# Side-chain swaps in an antibody Fv against MJ0123

The target was MJ0123, an uncharacterized protein from Methanocaldococcus jannaschii. Its binding site was mostly helical, taking in the end of the chain, nearby helices and a loop.

Target sequence: MKINENKKDIKDIVNEILISLNINESINIEIKPMKQKIASFSFKTKTLRLNKYVVENFDEELLHYIILHELIHFKIKSINHGIKFENELRNYFSKNECDEIELKIIQKLI

Starting heavy and light variable domains: VH: QVQLQESGPGLVKPSQTLSLTCSFSGFSLSDPDIAAGWIRQPSGKGLEWLAHIFGEDATDYNPSLKSRLTISKDTSKNQVSLKITSVTAADTAVYFCARRSAREPGKVSWGQGTLVTVSS VL: DIQMTQSTSSLSASVGDRVTITCRASQSAGQLVNWYQQKPGKAVKLLIYWASNLQSGVPSRFSGSGSGTDYTLTISSLQQEDFATYFCQQTWGSPVTFGQGTKLEIK

Structure prediction before any mutation:
Amino acid sequence: MKINENKKDIKDIVNEILISLNINESINIEIKPMKQKIASFSFKTKTLRLNKYVVENFDEELLHYIILHELIHFKIKSINHGIKFENELRNYFSKNECDEIELKIIQKLI
Amino acid sequence: QVQLQESGPGLVKPSQTLSLTCSFSGFSLSDPDIAAGWIRQPSGKGLEWLAHIFGEDATDYNPSLKSRLTISKDTSKNQVSLKITSVTAADTAVYFCARRSAREPGKVSWGQGTLVTVSS
Amino acid sequence: DIQMTQSTSSLSASVGDRVTITCRASQSAGQLVNWYQQKPGKAVKLLIYWASNLQSGVPSRFSGSGSGTDYTLTISSLQQEDFATYFCQQTWGSPVTFGQGTKLEIK
């Protein structure tokens, strides 16, 4: 049975975003079952954690946004969604595009 | 402790606009990761999702009802509202509000529901 | 739209029984299927999310399974407090949709 495999490998998506954000630091990537979150970033260990179910079931548009969202926090060294975070995000998505993507994520996260 | 409390008119006449309010405590609707929404259940029937709102003005509506629904929020009052125009007996239901997170699976809370009856 | 069908509208069972409630999706729901418990006058309670993950604070007698189009909720040993209506919900496709509900009545 043929499966649609046009989806990029998760490591390729992460690398593209690191380059785009001009992040030169090495990070660790973990994909695992997570009960509490769809993704997280640990500043202490420089680890991007991705929820296994999200990686397996969300399309590339949503995955790209989720990874970008976490890596912007790493770039700006802040968990806050203030002006600095917003400025970085707007380089990639308009406010309306972000809102549409966030609504798709919320729909899946009952 | 997170609490959600629906408030509604109880009884509405056909063709009028139904207005509902949900008041939240134990968290803030200004939280950038939180969405709020509405679900209804007609008597003896299944649940039907109506709408949710994220951020200041990002809204999503059930396509079958979209033309009659308006969801809004007031972060200063920590409230979310739903309006349904041109109601009929088919809009008689228990109306629930709910809170969801864009980041945490299972971070879902529902209110107890409020009954709205559409009757002449 | 993905339709969720609970073919059984009500079940009668005794305390201690194993009860299985089924839900069928009209097309694959990608394991993004949740189960809720509803009691009159009370907030709806999430039991199982994403087919098989037990929500915090829910007794371990509840479990879920399934993939593709077929999903089940199981109560391994029915208790008096489990008298309620149970709904499945899919969040894979837009719009979000629910099953019609299965009312569980204790004999």

Numbering runs sequentially along each chain rather than by an antibody scheme. The target's last helix presented hydrophobic L103, I106, L109 and I110 among polar E102, Q107 and K108. Target Y53, V54 and N57 and the loop from M34 to I38 extended the site.

All structures and outcomes here were computational predictions, and none came from an assay. Each variant was built on and compared with the reference, the best design so far, which was initially the starting Fv.

## Heavy S101F

The first variant examined heavy S101F, and predicted binding was essentially unaffected. This CDR-H3 serine only grazed target L109, as did the phenylalanine, so the larger side chain found no new surface to cover. Elsewhere, heavy P105 gained packing on target L109, while heavy R103 lost its hydrogen bond to target H69. The swap was not kept.

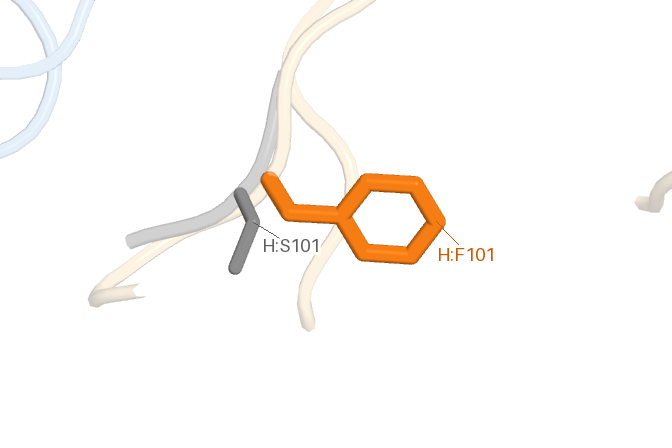
Heavy S101F is shown with the old side chain gray and the new one orange, with no target residue (blue in other close-ups) near enough to be drawn. These views use one predicted model apiece and draw its polar contacts as dashes; only those that persist from model to model count as bonds in the text.

## Light W50I

In this binder, light W50I sharply reduced predicted binding. The CDR-L2 tryptophan had rested against target Y53, V54 and L109 and hydrogen-bonded to the backbone of target K108. With isoleucine, the complex could not be modelled reliably. A small branched side chain probably could not replace the broad, flat ring, and the reference kept its tryptophan.

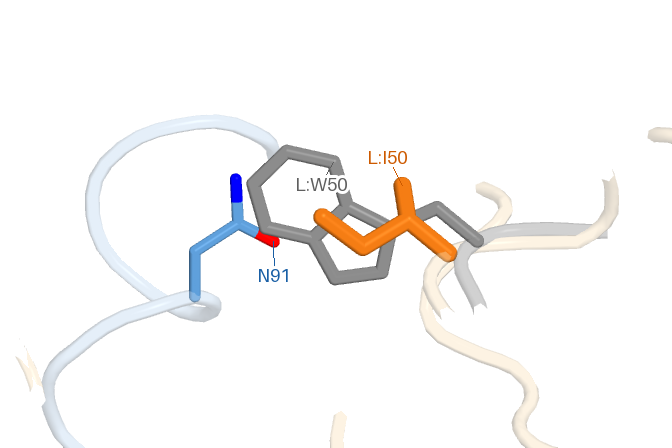
Light W50I is shown near target N91, with the old binder laid onto the new pose.

## Heavy R103W + light W92H

The variant heavy R103W + light W92H gave a large loss in predicted affinity. Heavy R103 in CDR-H3 had formed a salt bridge with target E102, a hydrogen bond to target H69 and a backbone pairing with target I38. Light W92 in CDR-L3 had lain against target N57 and bonded through its backbone to target K108.

No dependable binding arrangement emerged, and both swaps were dropped. Tryptophan lacks arginine's charge and flexibility, which may have mattered, but the two effects could not be separated.

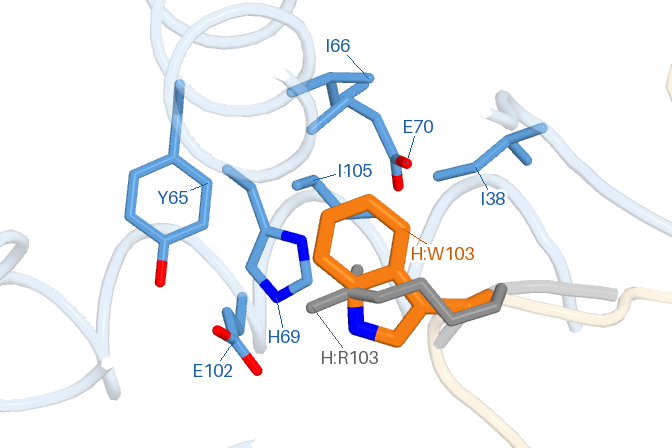
Heavy R103W is shown with target residues including I38, H69, E70 and E102.

## Heavy V108A

Predicted binding after heavy V108A remained comparable. Alanine at this CDR-H3 position still touched target I110, suggesting that valine's extra methyl groups added little. New contacts elsewhere, including light Q31 with target Y53, brought no net benefit, and valine stayed.

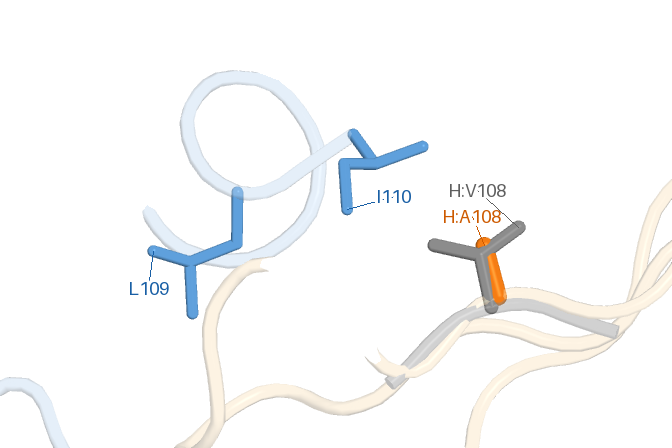
Heavy V108A is shown beside target L109 and I110.

## Light W50L

Light W50L was examined next, and modelled binding was greatly diminished. As with isoleucine, the Fv could not be placed with confidence, and the swap was discarded. Leucine is hydrophobic but has neither a ring nor a side-chain hydrogen-bond donor. Hydrophobicity alone therefore seemed insufficient for the patch formed by target Y53, V54 and L109.

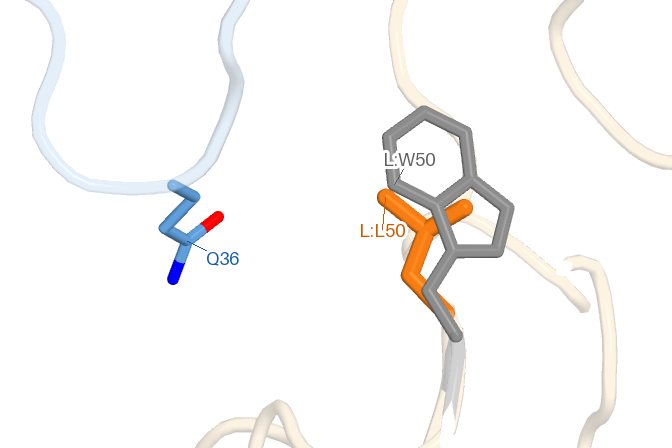
Light W50L is shown near target Q36, with the old binder laid onto the new pose.

## Heavy A102Y + heavy R103H

Together, heavy A102Y + heavy R103H strongly reduced predicted binding. In CDR-H3, the small alanine had sat against target I106 while the arginine reached target H69 and E102. The variant had no trustworthy docked structure and was set aside. Tyrosine may have crowded the helix, or the shorter, mostly neutral histidine may have failed to stand in for arginine.

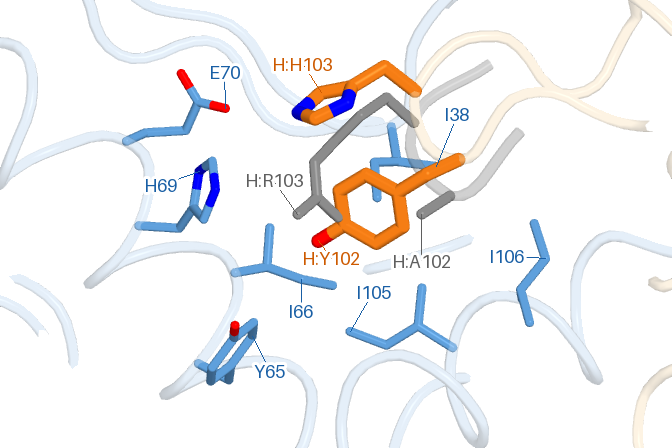
Heavy A102Y + heavy R103H are shown with target residues including I38, H69, I105 and I106.

## Heavy A58H + heavy P105E + light T91W

The variant heavy A58H + heavy P105E + light T91W showed a large predicted affinity loss. Each swap replaced a compact interface residue. Heavy A58 in CDR-H2 had touched target D99 and L103, and heavy P105 in CDR-H3 had met target K37 and I38. Light T91 in CDR-L3 had hydrogen-bonded to target Q107 and K108.

Added bulk or the loss of proline's rigidity could have spoiled the fit, but the modelled complex was too uncertain to say. None of the swaps was kept.

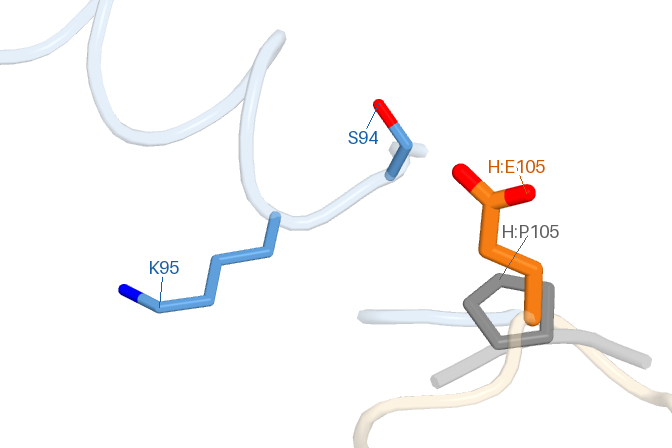
Heavy P105E is shown near target S94 and K95, with the old binder laid onto the new pose.

## Heavy R100A + light W92Y + light S94D

Predicted binding after heavy R100A + light W92Y + light S94D improved greatly. In CDR-H3, alanine preserved the contact with target I110. In CDR-L3, tyrosine kept the backbone hydrogen bond to target K108 but gave up packing on target N57, and aspartate settled against target Q107, which serine had only brushed. Nearby, light Q31 gained packing on target Y53 and hydrogen bonds to target N57.

Removing a long, charged side chain beside a hydrophobic target residue plausibly helped, as might the closer engagement of CDR-L1. No swap was tested alone, and all three entered the new reference.

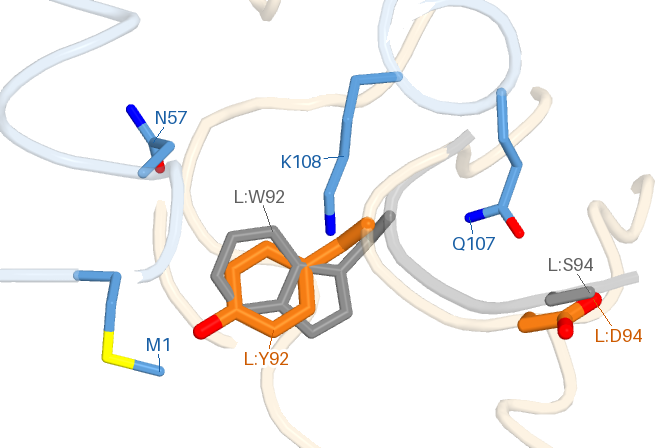
Light W92Y + light S94D are shown with target M1, N57, Q107 and K108.

## Heavy F54L + heavy A102L

Here heavy F54L + heavy A102L was examined, and predicted binding was slightly enhanced. Heavy L54 in CDR-H2 retained phenylalanine's contacts with target E102 and I106. Heavy L102 reached beyond target I106 to E102 and I105, covering more of the helix than alanine had.

The added packing may have been partly offset, since heavy R103 lost its salt bridge to target E102 and light D94 loosened from target Q107. Both swaps were carried forward.

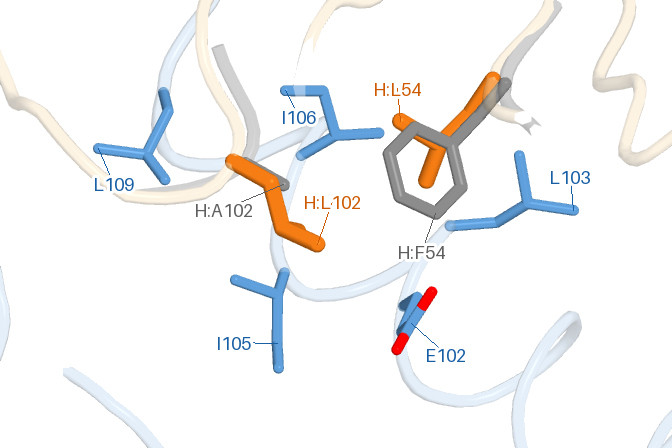
Heavy F54L + heavy A102L are shown with target E102, L103, I105, I106 and L109.

## Heavy S101D

In this binder, heavy S101D did not appreciably alter predicted binding. Like serine, aspartate only skimmed target I106 and L109, and its charge found no partner on the target. Heavy W49 gained contact with target I110 as heavy V108 lost it, and light Q31 lost its hydrogen bonds to target N57. The reference was unchanged.

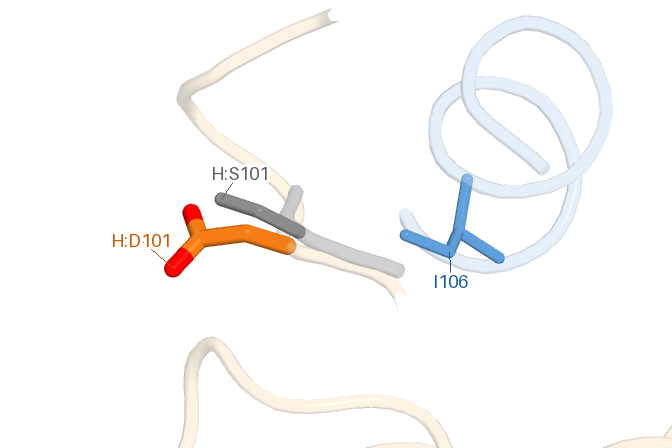
Heavy S101D is shown near target I106.

## Heavy A58G + heavy S101D + light A51T

The variant heavy A58G + heavy S101D + light A51T came out about level in predicted affinity. Lacking alanine's methyl group, heavy G58 left target D99 and scarcely reached target L103. Heavy D101 stayed peripheral, and light position 51 in CDR-L2 had no consistent target contact with either side chain.

Heavy D57 lost both its salt bridge to target K95 and its proximity to negatively charged target D99, changes that may have cancelled. The swaps were not adopted.

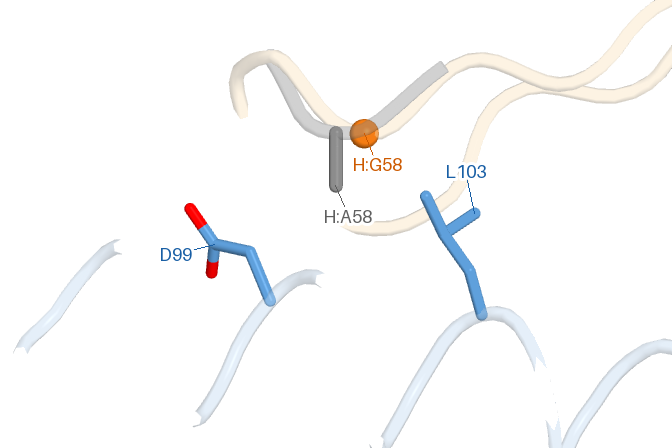
Heavy A58G is shown with target D99 and L103.

## Heavy A58P + heavy S101D + light Q31R

Predicted binding after heavy A58P + heavy S101D + light Q31R deteriorated sharply. In CDR-L1, arginine lost glutamine's packing on target Y53 and hydrogen bonds to target N57. Proline kept alanine's contacts, although neighbouring heavy D57 again parted from target K95 and D99.

Since heavy S101D had been neutral alone, the likelier causes were the lost CDR-L1 contacts or proline's restriction of the CDR-H2 backbone. The reference stood.

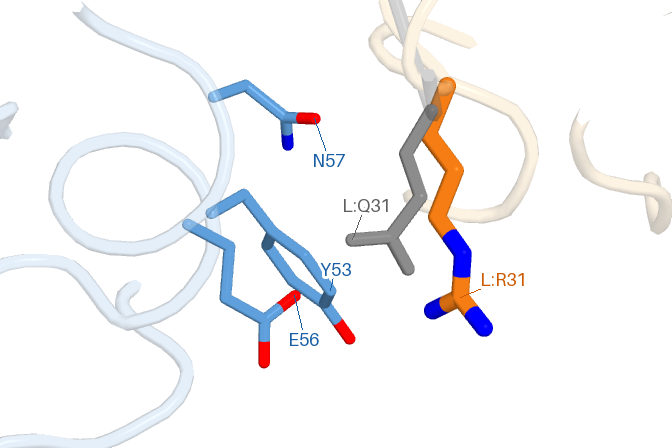
Light Q31R is shown with target Y53, E56 and N57.

## Heavy L102K + light Q31Y + light Q89M

When heavy L102K + light Q31Y + light Q89M was examined, computed binding was diminished. Lysine made a salt bridge with target E102 but surrendered leucine's packing on target I105 and I106. Tyrosine leaned on target N57 without glutamine's hydrogen bonds. In CDR-L3, methionine could not reproduce the hydrogen bond from light Q89 to the backbone of target I110.

The new charge pairing apparently did not repay these combined losses, and the variant was dropped.

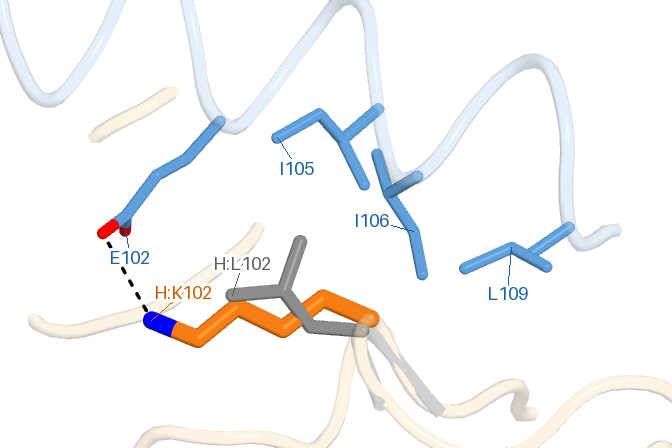
Heavy L102K is shown with target E102, I105, I106 and L109.

## Heavy S101H

In this binder, heavy S101H slightly boosted predicted binding. Histidine made only glancing contact with target I106 and L109, just as serine had, and light Y92 lost a contact with target I3. The contacts did not explain the small gain. This variant became the reference.

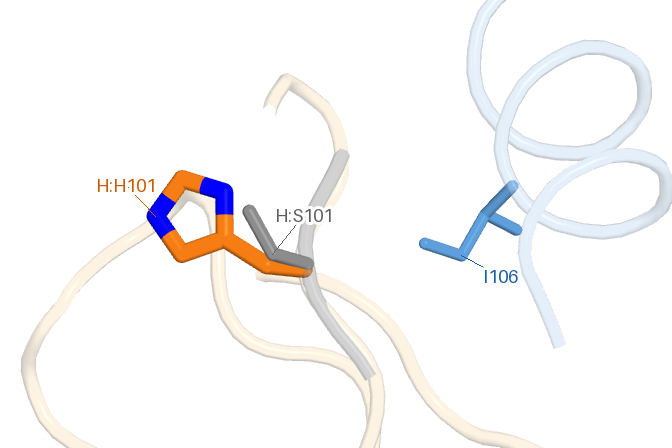
Heavy S101H is shown near target I106.

## Heavy L54W

The variant heavy L54W produced a large loss in predicted affinity. Tryptophan kept leucine's partners, added target D99 and L103, and hydrogen-bonded to target E102. However, heavy A58 lost target L103, light Q31 lost its hydrogen bonds to target N57, and heavy R103 approached the like charge of target K37.

Leucine and phenylalanine had both been accommodated here, so the larger double ring may have shifted the Fv, gaining local contact at the expense of the wider fit. Leucine was retained.

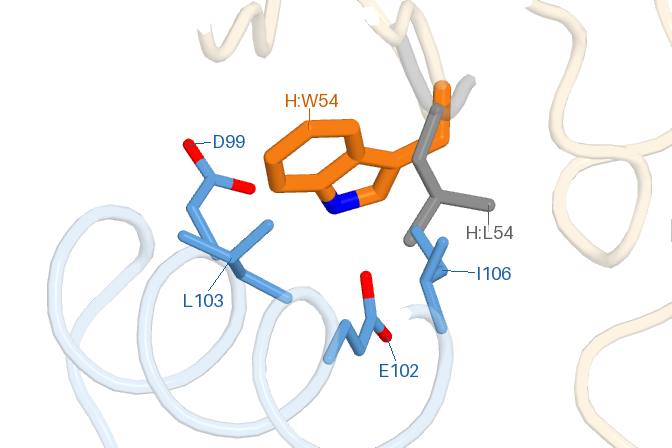
Heavy L54W is shown with target D99, E102, L103 and I106.

## Light Q31R + light W50F + light Y92N

Modelled binding after light Q31R + light W50F + light Y92N deteriorated slightly. Arginine stayed against target Y53 but lost the hydrogen bonds to target N57. Phenylalanine still covered target Y53, V54 and L109 and added target N51, while losing target F58 and the bond to the backbone of target K108. Asparagine traded the packing that light Y92 by then made on target N57 for a side-chain hydrogen bond to target K108.

The swaps were not kept. Still, the mild decline suggested that an aromatic ring at light position 50 preserved much of what isoleucine and leucine could not.

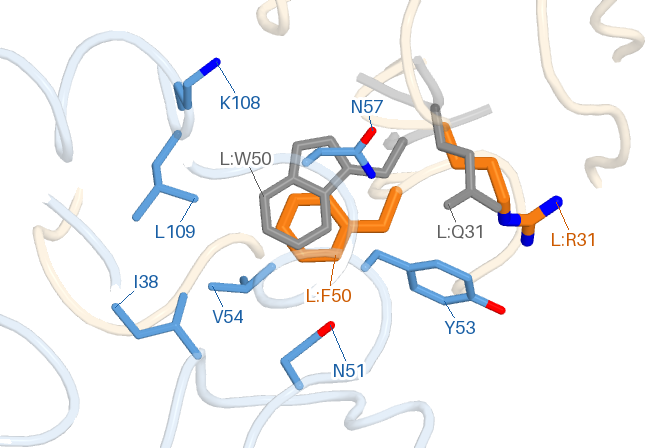
Light Q31R + light W50F are shown with target residues including N51, Y53, V54, N57 and L109.

## Heavy H52W + light D94N

Here heavy H52W + light D94N was examined, and predicted binding was largely unaffected. The CDR-H2 tryptophan met target I110, whereas histidine had met target I106. Asparagine, like the aspartate it replaced, hardly reached target Q107. Light Q31 lost its hydrogen bonds to target N57, perhaps balanced by new ones from light G30 to target N57 and light S52 to target Y53. Neither swap was retained.

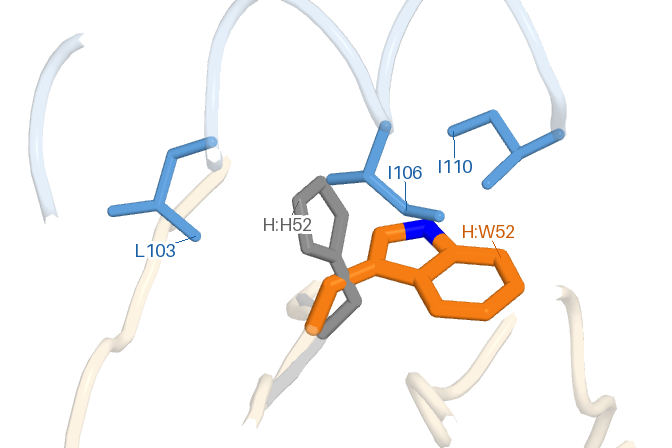
Heavy H52W is shown with target L103, I106 and I110.

## Heavy F54L + R100A + S101H + A102L with light W92Y + S94D

The best design overall carried these six swaps. Its predicted binding was far better than that of the starting Fv, and its interface was modelled with confidence.

Final sequence: VH: QVQLQESGPGLVKPSQTLSLTCSFSGFSLSDPDIAAGWIRQPSGKGLEWLAHILGEDATDYNPSLKSRLTISKDTSKNQVSLKITSVTAADTAVYFCARAHLREPGKVSWGQGTLVTVSS VL: DIQMTQSTSSLSASVGDRVTITCRASQSAGQLVNWYQQKPGKAVKLLIYWASNLQSGVPSRFSGSGSGTDYTLTISSLQQEDFATYFCQQTYGDPVTFGQGTKLEIK

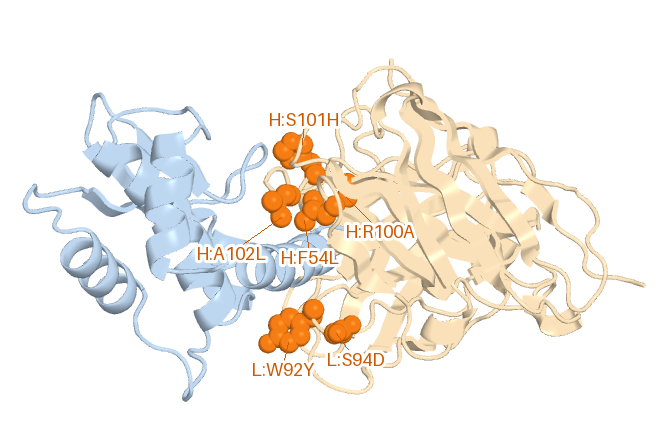
The whole final complex is shown with the target pale blue, the binder pale orange and the side chains that differ from the start as orange spheres.

## What the predictions favored against MJ0123

On the heavy chain, the predictions favored moderately sized hydrophobic side chains along the target's last helix. Heavy L54 and L102 covered the surface around target I106, and heavy A100 sat against target I110, although each arrived alongside other swaps. Heavy R103 linked target I38 and H69, and both combinations that replaced it fared far worse. Heavy position 101 was tolerant, with a slight, unexplained preference for histidine.

On the light chain, the clearest preference was for an aromatic residue at position 50, with tryptophan covering target Y53, V54 and L109. The best design also had light Q31 hydrogen-bonding to target N57, and light N34, Q89, T91 and Y92 hydrogen-bonding along target Q107 to I110, often through backbone atoms. Every variant that replaced light Q31 fell behind, though none changed it alone.

The predictions argued against isoleucine or leucine at light position 50 and tryptophan at heavy position 54. More tentatively, they discouraged trading hydrophobic packing at heavy position 102 for a salt bridge.